# Fitting a nanobody to the helical face of an Hpt domain

How can a binder cover a surface where greasy side chains lie among acidic ones? Nonpolar groups favor burial, while charged groups give up water at a cost unless they find a polar partner. A largely helical site on an Hpt domain-containing protein from Pseudomonadota poses this problem.

Target sequence: MSDNIEHLDLSALAELKEVMEEEFDILLETFLHDSAERVIQIKEAMKAQDAEALSRAAHSFKGSCTNIGVPILAKLCMEAEQKGKQNDLEGIEELVGSIEQSFTQVTQLLKEHLS

Starting nanobody: QVQLVESGGGLVQPGGSLRLSCAASGFTFDPDFDQLMGWFRQAPGQGLEAVAAILWGGGGGYYADSVKGRFTISRDNSKNTLYLQMNSLRAEDTAVYYCAAIGFRIGPGLTVKKYWGQGTLVTVSS

All structures and outcomes here are computed predictions, untested by experiment. Residues are numbered sequentially along each chain, without an antibody numbering scheme. Every substitution is in the nanobody, and each design is built on and compared with the template, meaning the best design so far.

## 1. G61->L

Is the G61->L design predicted to be better, worse or tied? Worse.

In the template, G61 of CDR2 only grazes target H33. With leucine there, the nanobody cannot be placed reliably on the target. So slight a contact does not explain the loss, though the loop may need glycine's small size or backbone freedom. G61 stays.

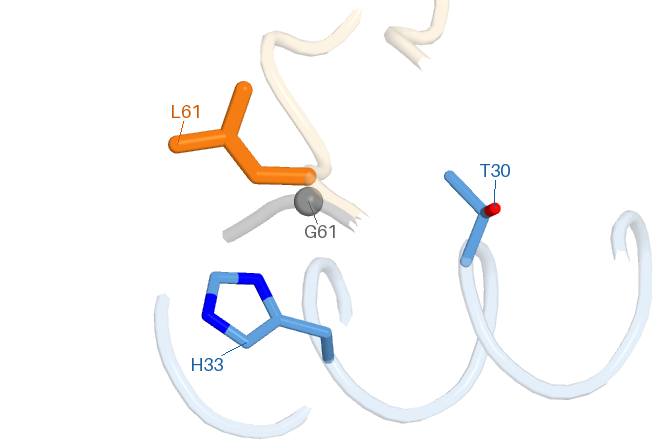
G61->L near target T30 and H33, with the old side chain gray, the new one orange and target residues blue. Only one of the repeated predictions is pictured each time, with dashes for its possible hydrogen bonds; a bond that most other predictions lack is treated as absent in the text.

## 2. L36->I

Is L36->I a predicted gain, loss or wash? A loss.

L36 of CDR1 rests against target L27 and T30, whereas the isoleucine design has no dependable binding position. The two side chains are equal in size, but isoleucine branches closer to the backbone, which suggests that shape matters here. The template keeps leucine.

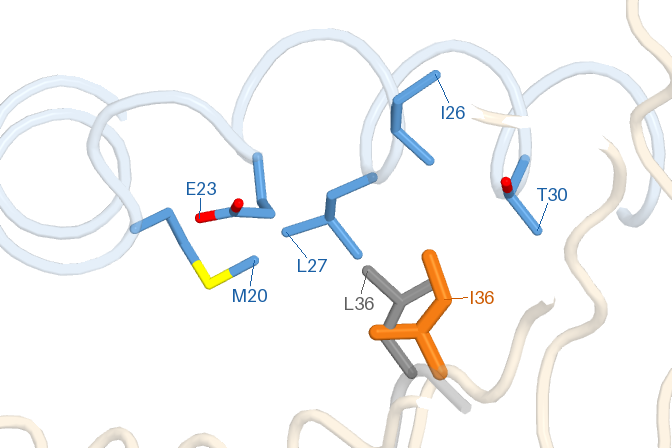
L36->I with target M20, E23, I26, L27 and T30.

## 3. K114->F

Does K114->F raise predicted binding? It doesn't; it lowers it sharply.

K114 of CDR3 donates a hydrogen bond to the backbone of target M20 and forms a salt bridge with target E23. A phenylalanine side chain can do neither, and no convincing complex emerges. This acidic patch probably needs a polar partner, and lysine stays.

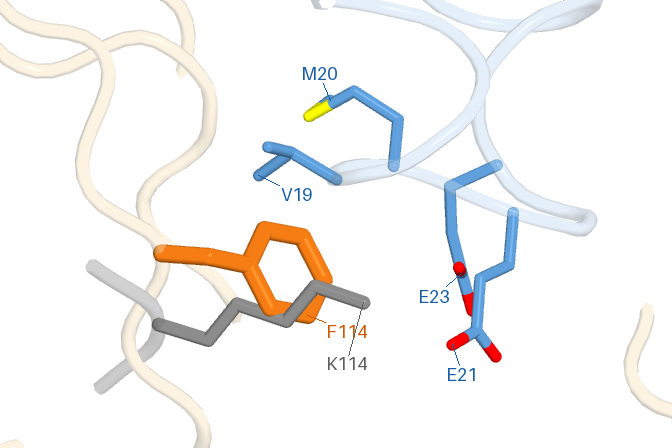
K114->F beside target V19, M20, E21 and E23.

## 4. I106->L

Is predicted binding diminished by I106->L? No, it is essentially undiminished.

Either side chain at this CDR3 position lies against target N67 and I68. Unlike binder position 36, this spot appears to tolerate a shifted branch point. With nothing gained, the template retains isoleucine.

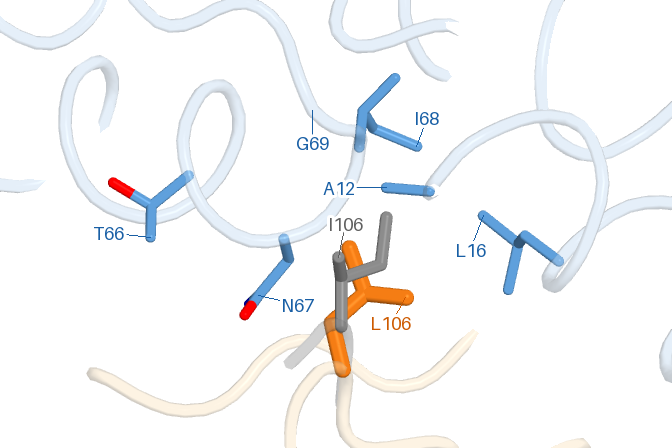
I106->L among target A12, L16, T66, N67, I68 and G69.

## 5. F33->L

Does F33->L come out better, worse or tied in the prediction? Tied.

F33 of CDR1 makes only glancing contact with target N67, as does leucine. The aromatic ring therefore seems to add little to the interface. The substitution is not carried forward.

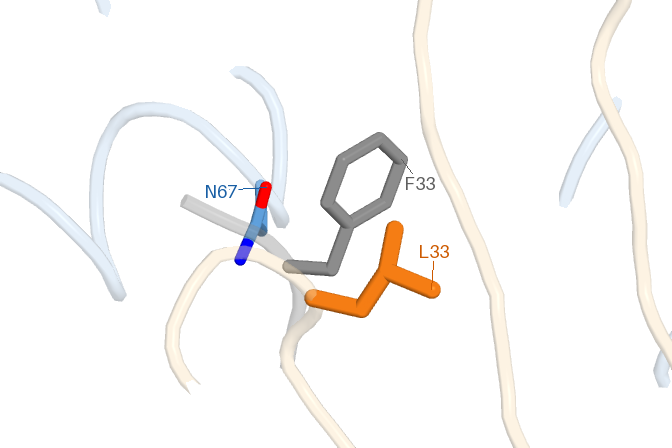
F33->L next to target N67.

## 6. D32->L

Gain, loss or wash: what is computed for D32->L? A wash.

D32 of CDR1 just brushes target N67. Leucine forms a hydrogen bond to that residue through its backbone, while binder V112 loses contact with target M20. These changes may offset each other, and the template keeps aspartate.

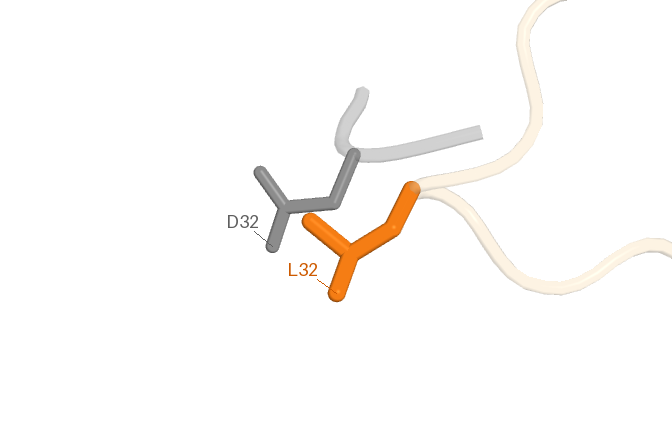
D32->L, with no target residue close enough to be drawn.

## 7. G58->K

Is G58->K expected to strengthen binding? It isn't; predicted binding falls.

G58 of CDR2 lightly touches target D34 and R38, whereas lysine makes a hydrogen bond to target S64. That new bond does not account for the decline. Lost backbone freedom or a positive charge near target R38 could outweigh it. Glycine remains.

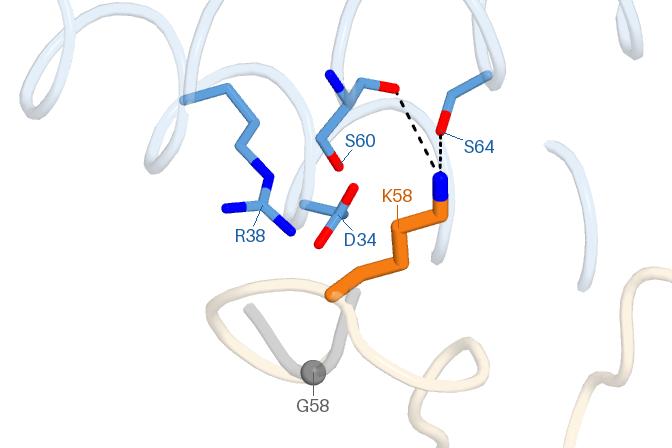
G58->K with target D34, R38, S60 and S64.

## 8. K114->R

Does K114->R diminish modelled binding? No, it stays about level.

Arginine preserves the salt bridge to target E23 and the hydrogen bond to the target M20 backbone, and also bonds to the backbone of target V19. Elsewhere, binder D34 settles against target S64, and binder F40 loses contact with target E23. Either positive side chain seems to serve, and the template stays with lysine.

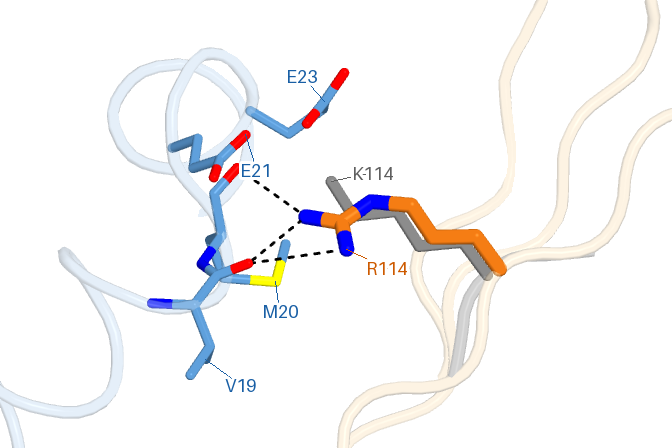
K114->R beside target V19, M20, E21 and E23.

## 9. K114->G

Better, worse or tied: where does the prediction put K114->G? Worse.

Glycine removes the side chain that reaches target M20 and E23, and the binding position becomes uncertain. Since both glycine and phenylalanine fall short while arginine holds level, the likely requirement is a positive hydrogen-bond donor with enough reach. K114 is retained.

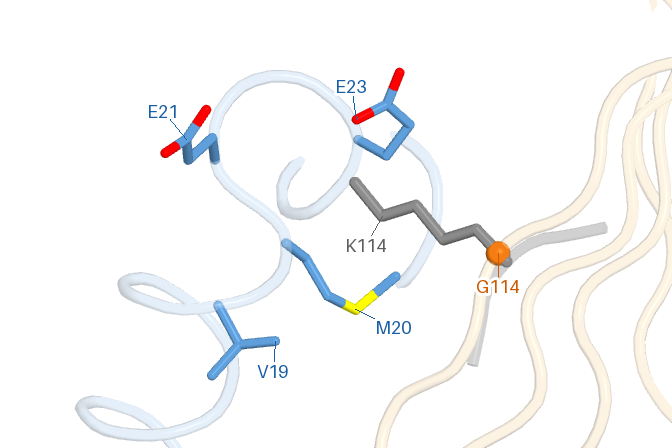
K114->G beside target V19, M20, E21 and E23.

## 10. F33->N, G57->E and K114->F

Are F33->N, G57->E and K114->F together a predicted gain, loss or wash? A loss.

In the template, F33 skims target N67, the backbone of G57 in CDR2 bonds to target R38, and K114 engages target M20 and E23. The new design yields no trustworthy arrangement of the chains. K114->F is a plausible cause because it is very damaging alone, but the effects of the other substitutions cannot be separated. None is kept.

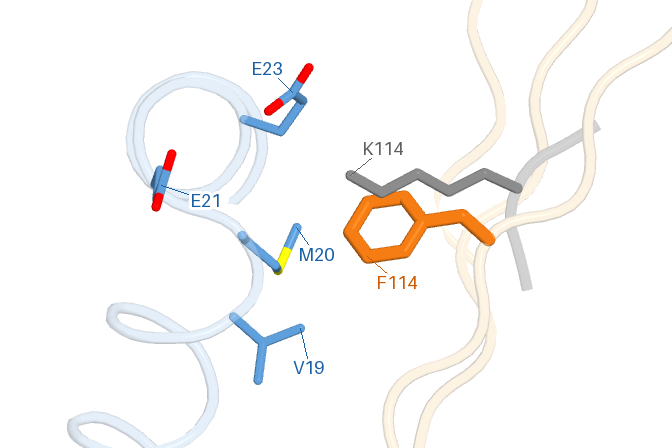
K114->F in the combined design, with target V19, M20, E21 and E23.

## 11. F104->W

Does F104->W raise computed binding? It does.

F104 of CDR3 sits against target L16, L27 and N67. Tryptophan still covers the leucines and makes a hydrogen bond to the backbone of target N67, although binder G57 loses its backbone bond to target R38. The larger ring, with its NH donor, plausibly suits a greasy patch with a polar rim. This design becomes the template.

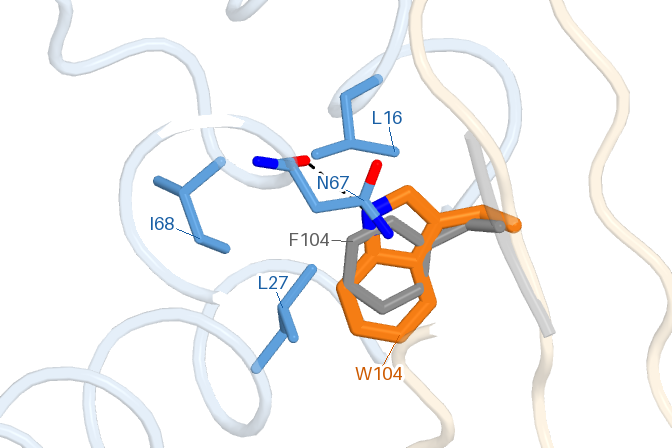
F104->W among target L16, L27, N67 and I68.

## 12. G59->V

Is predicted binding diminished in the G59->V design? No; it is enhanced.

G59 of CDR2 offers only a backbone hydrogen bond to target D34. Valine keeps it and also nestles against target E37, R38 and Q41, probably using the carbon-rich stems of these polar side chains. Binder G60 gains a backbone bond to target D34, while binder K114 loses a salt bridge that the template makes with target E21. V59 joins W104 in the template.

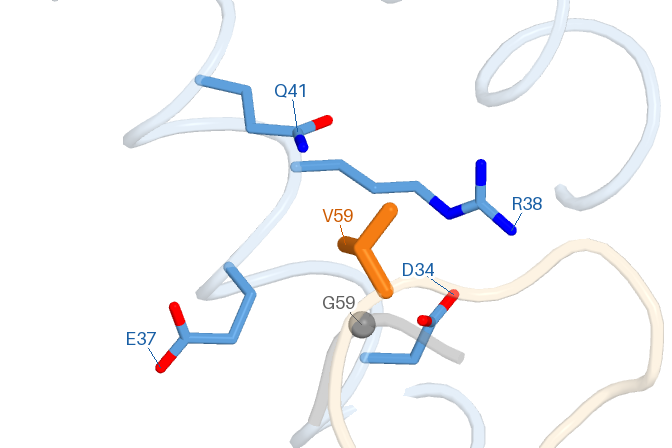
G59->V with target D34, E37, R38 and Q41.

## 13. L55->A

Is L55->A modelled as better, worse or tied? Far worse.

L55 of CDR2 lies across target T30, F31 and D34, while alanine scarcely reaches T30. The shorter side chain likely leaves a gap against the helix where leucine buries nonpolar surface. The template is unchanged.

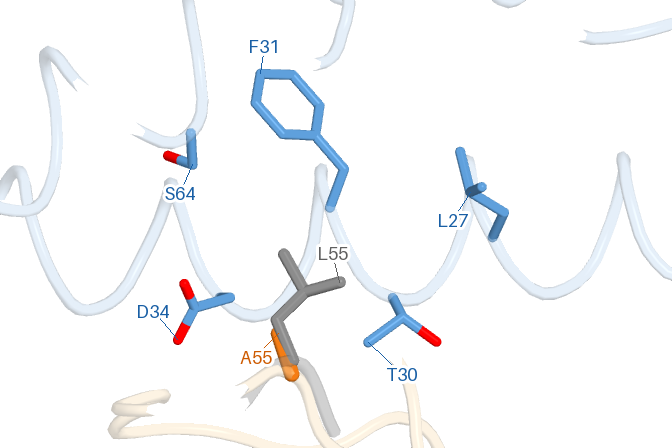
L55->A facing target L27, T30, F31, D34 and S64.

## 14. Q35->I, L55->F and G103->R

Do Q35->I, L55->F and G103->R add up to a predicted gain, loss or wash? A gain.

F55 keeps leucine's contacts with target T30, F31 and D34 and extends to target L27. Binder positions 35 in CDR1 and 103 in CDR3 have no persistent target contact before or after. Elsewhere, binder W104 picks up target M20, and binder K114 regains its salt bridge with target E21.

Fuller packing at position 55 would fit the alanine result, but no design isolates phenylalanine, and the other substitutions could act by shaping the loops. All three enter the template.

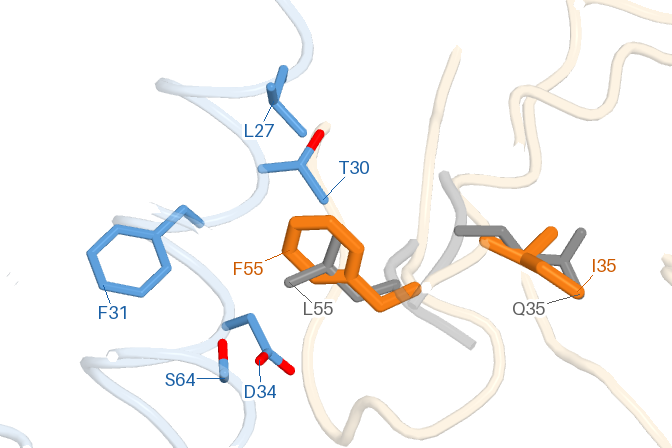
L55->F and Q35->I with target L27, T30, F31, D34 and S64.

## 15. V59->G

Does V59->G increase expected binding? It doesn't; it lowers it greatly.

Glycine retains the backbone bond to target D34 but gives up valine's contacts with target E37, R38 and Q41. New contacts from binder I106 to target L16 and from binder K114 to target M20 do not compensate. Valine thus outperforms glycine in two backgrounds, which supports a role for its side-chain packing. V59 stays.

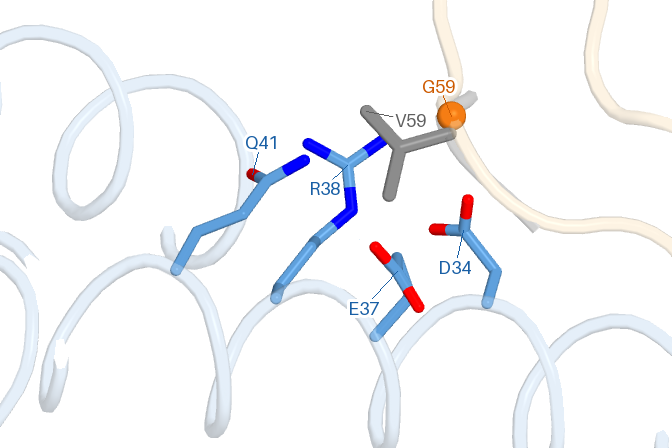
V59->G with target D34, E37, R38 and Q41.

## What this target wants from a binder

Design 14 is the best overall and is predicted to bind far better than the start. It carries Q35->I, L55->F, G59->V, G103->R and F104->W, and its interface is modelled with confidence.

Final nanobody: QVQLVESGGGLVQPGGSLRLSCAASGFTFDPDFDILMGWFRQAPGQGLEAVAAIFWGGVGGYYADSVKGRFTISRDNSKNTLYLQMNSLRAEDTAVYYCAAIRWRIGPGLTVKKYWGQGTLVTVSS

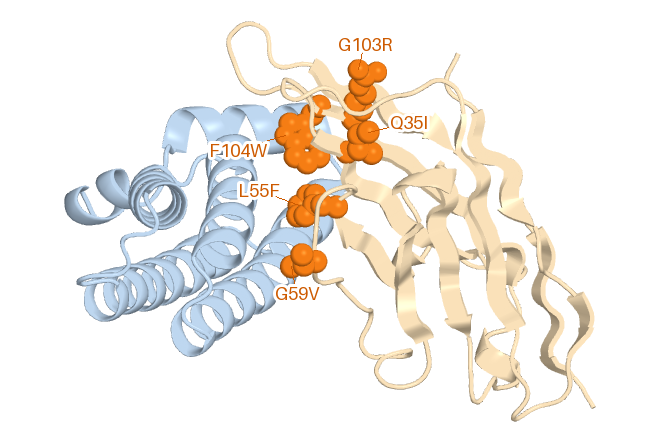
The whole final complex, with the target pale blue, the binder pale orange and side chains that differ from the start as orange spheres.

The predictions favor a well-filled nonpolar center. On the binder, that means tryptophan at 104 over target L16, M20 and L27, a large hydrophobic residue at 55 against target T30 and F31, and leucine at 36 against target L27 and T30. Binder Y62, I102, L110 and V112 extend this surface, though no substitution tests them.

Around that center, they favor valine at binder position 59 against target E37, R38 and Q41, and CDR2 backbone hydrogen bonds to target D34 and R38. Binder position 114 does best with lysine or arginine, which pairs with target E23 and the M20 backbone. Binder positions 32, 33 and 106 accept leucine without benefit.

The predictions disfavor removing the binder's positive charge at 114, shrinking 55 or 59, using isoleucine at 36, and replacing the glycines at 58 and 61 with lysine and leucine, respectively.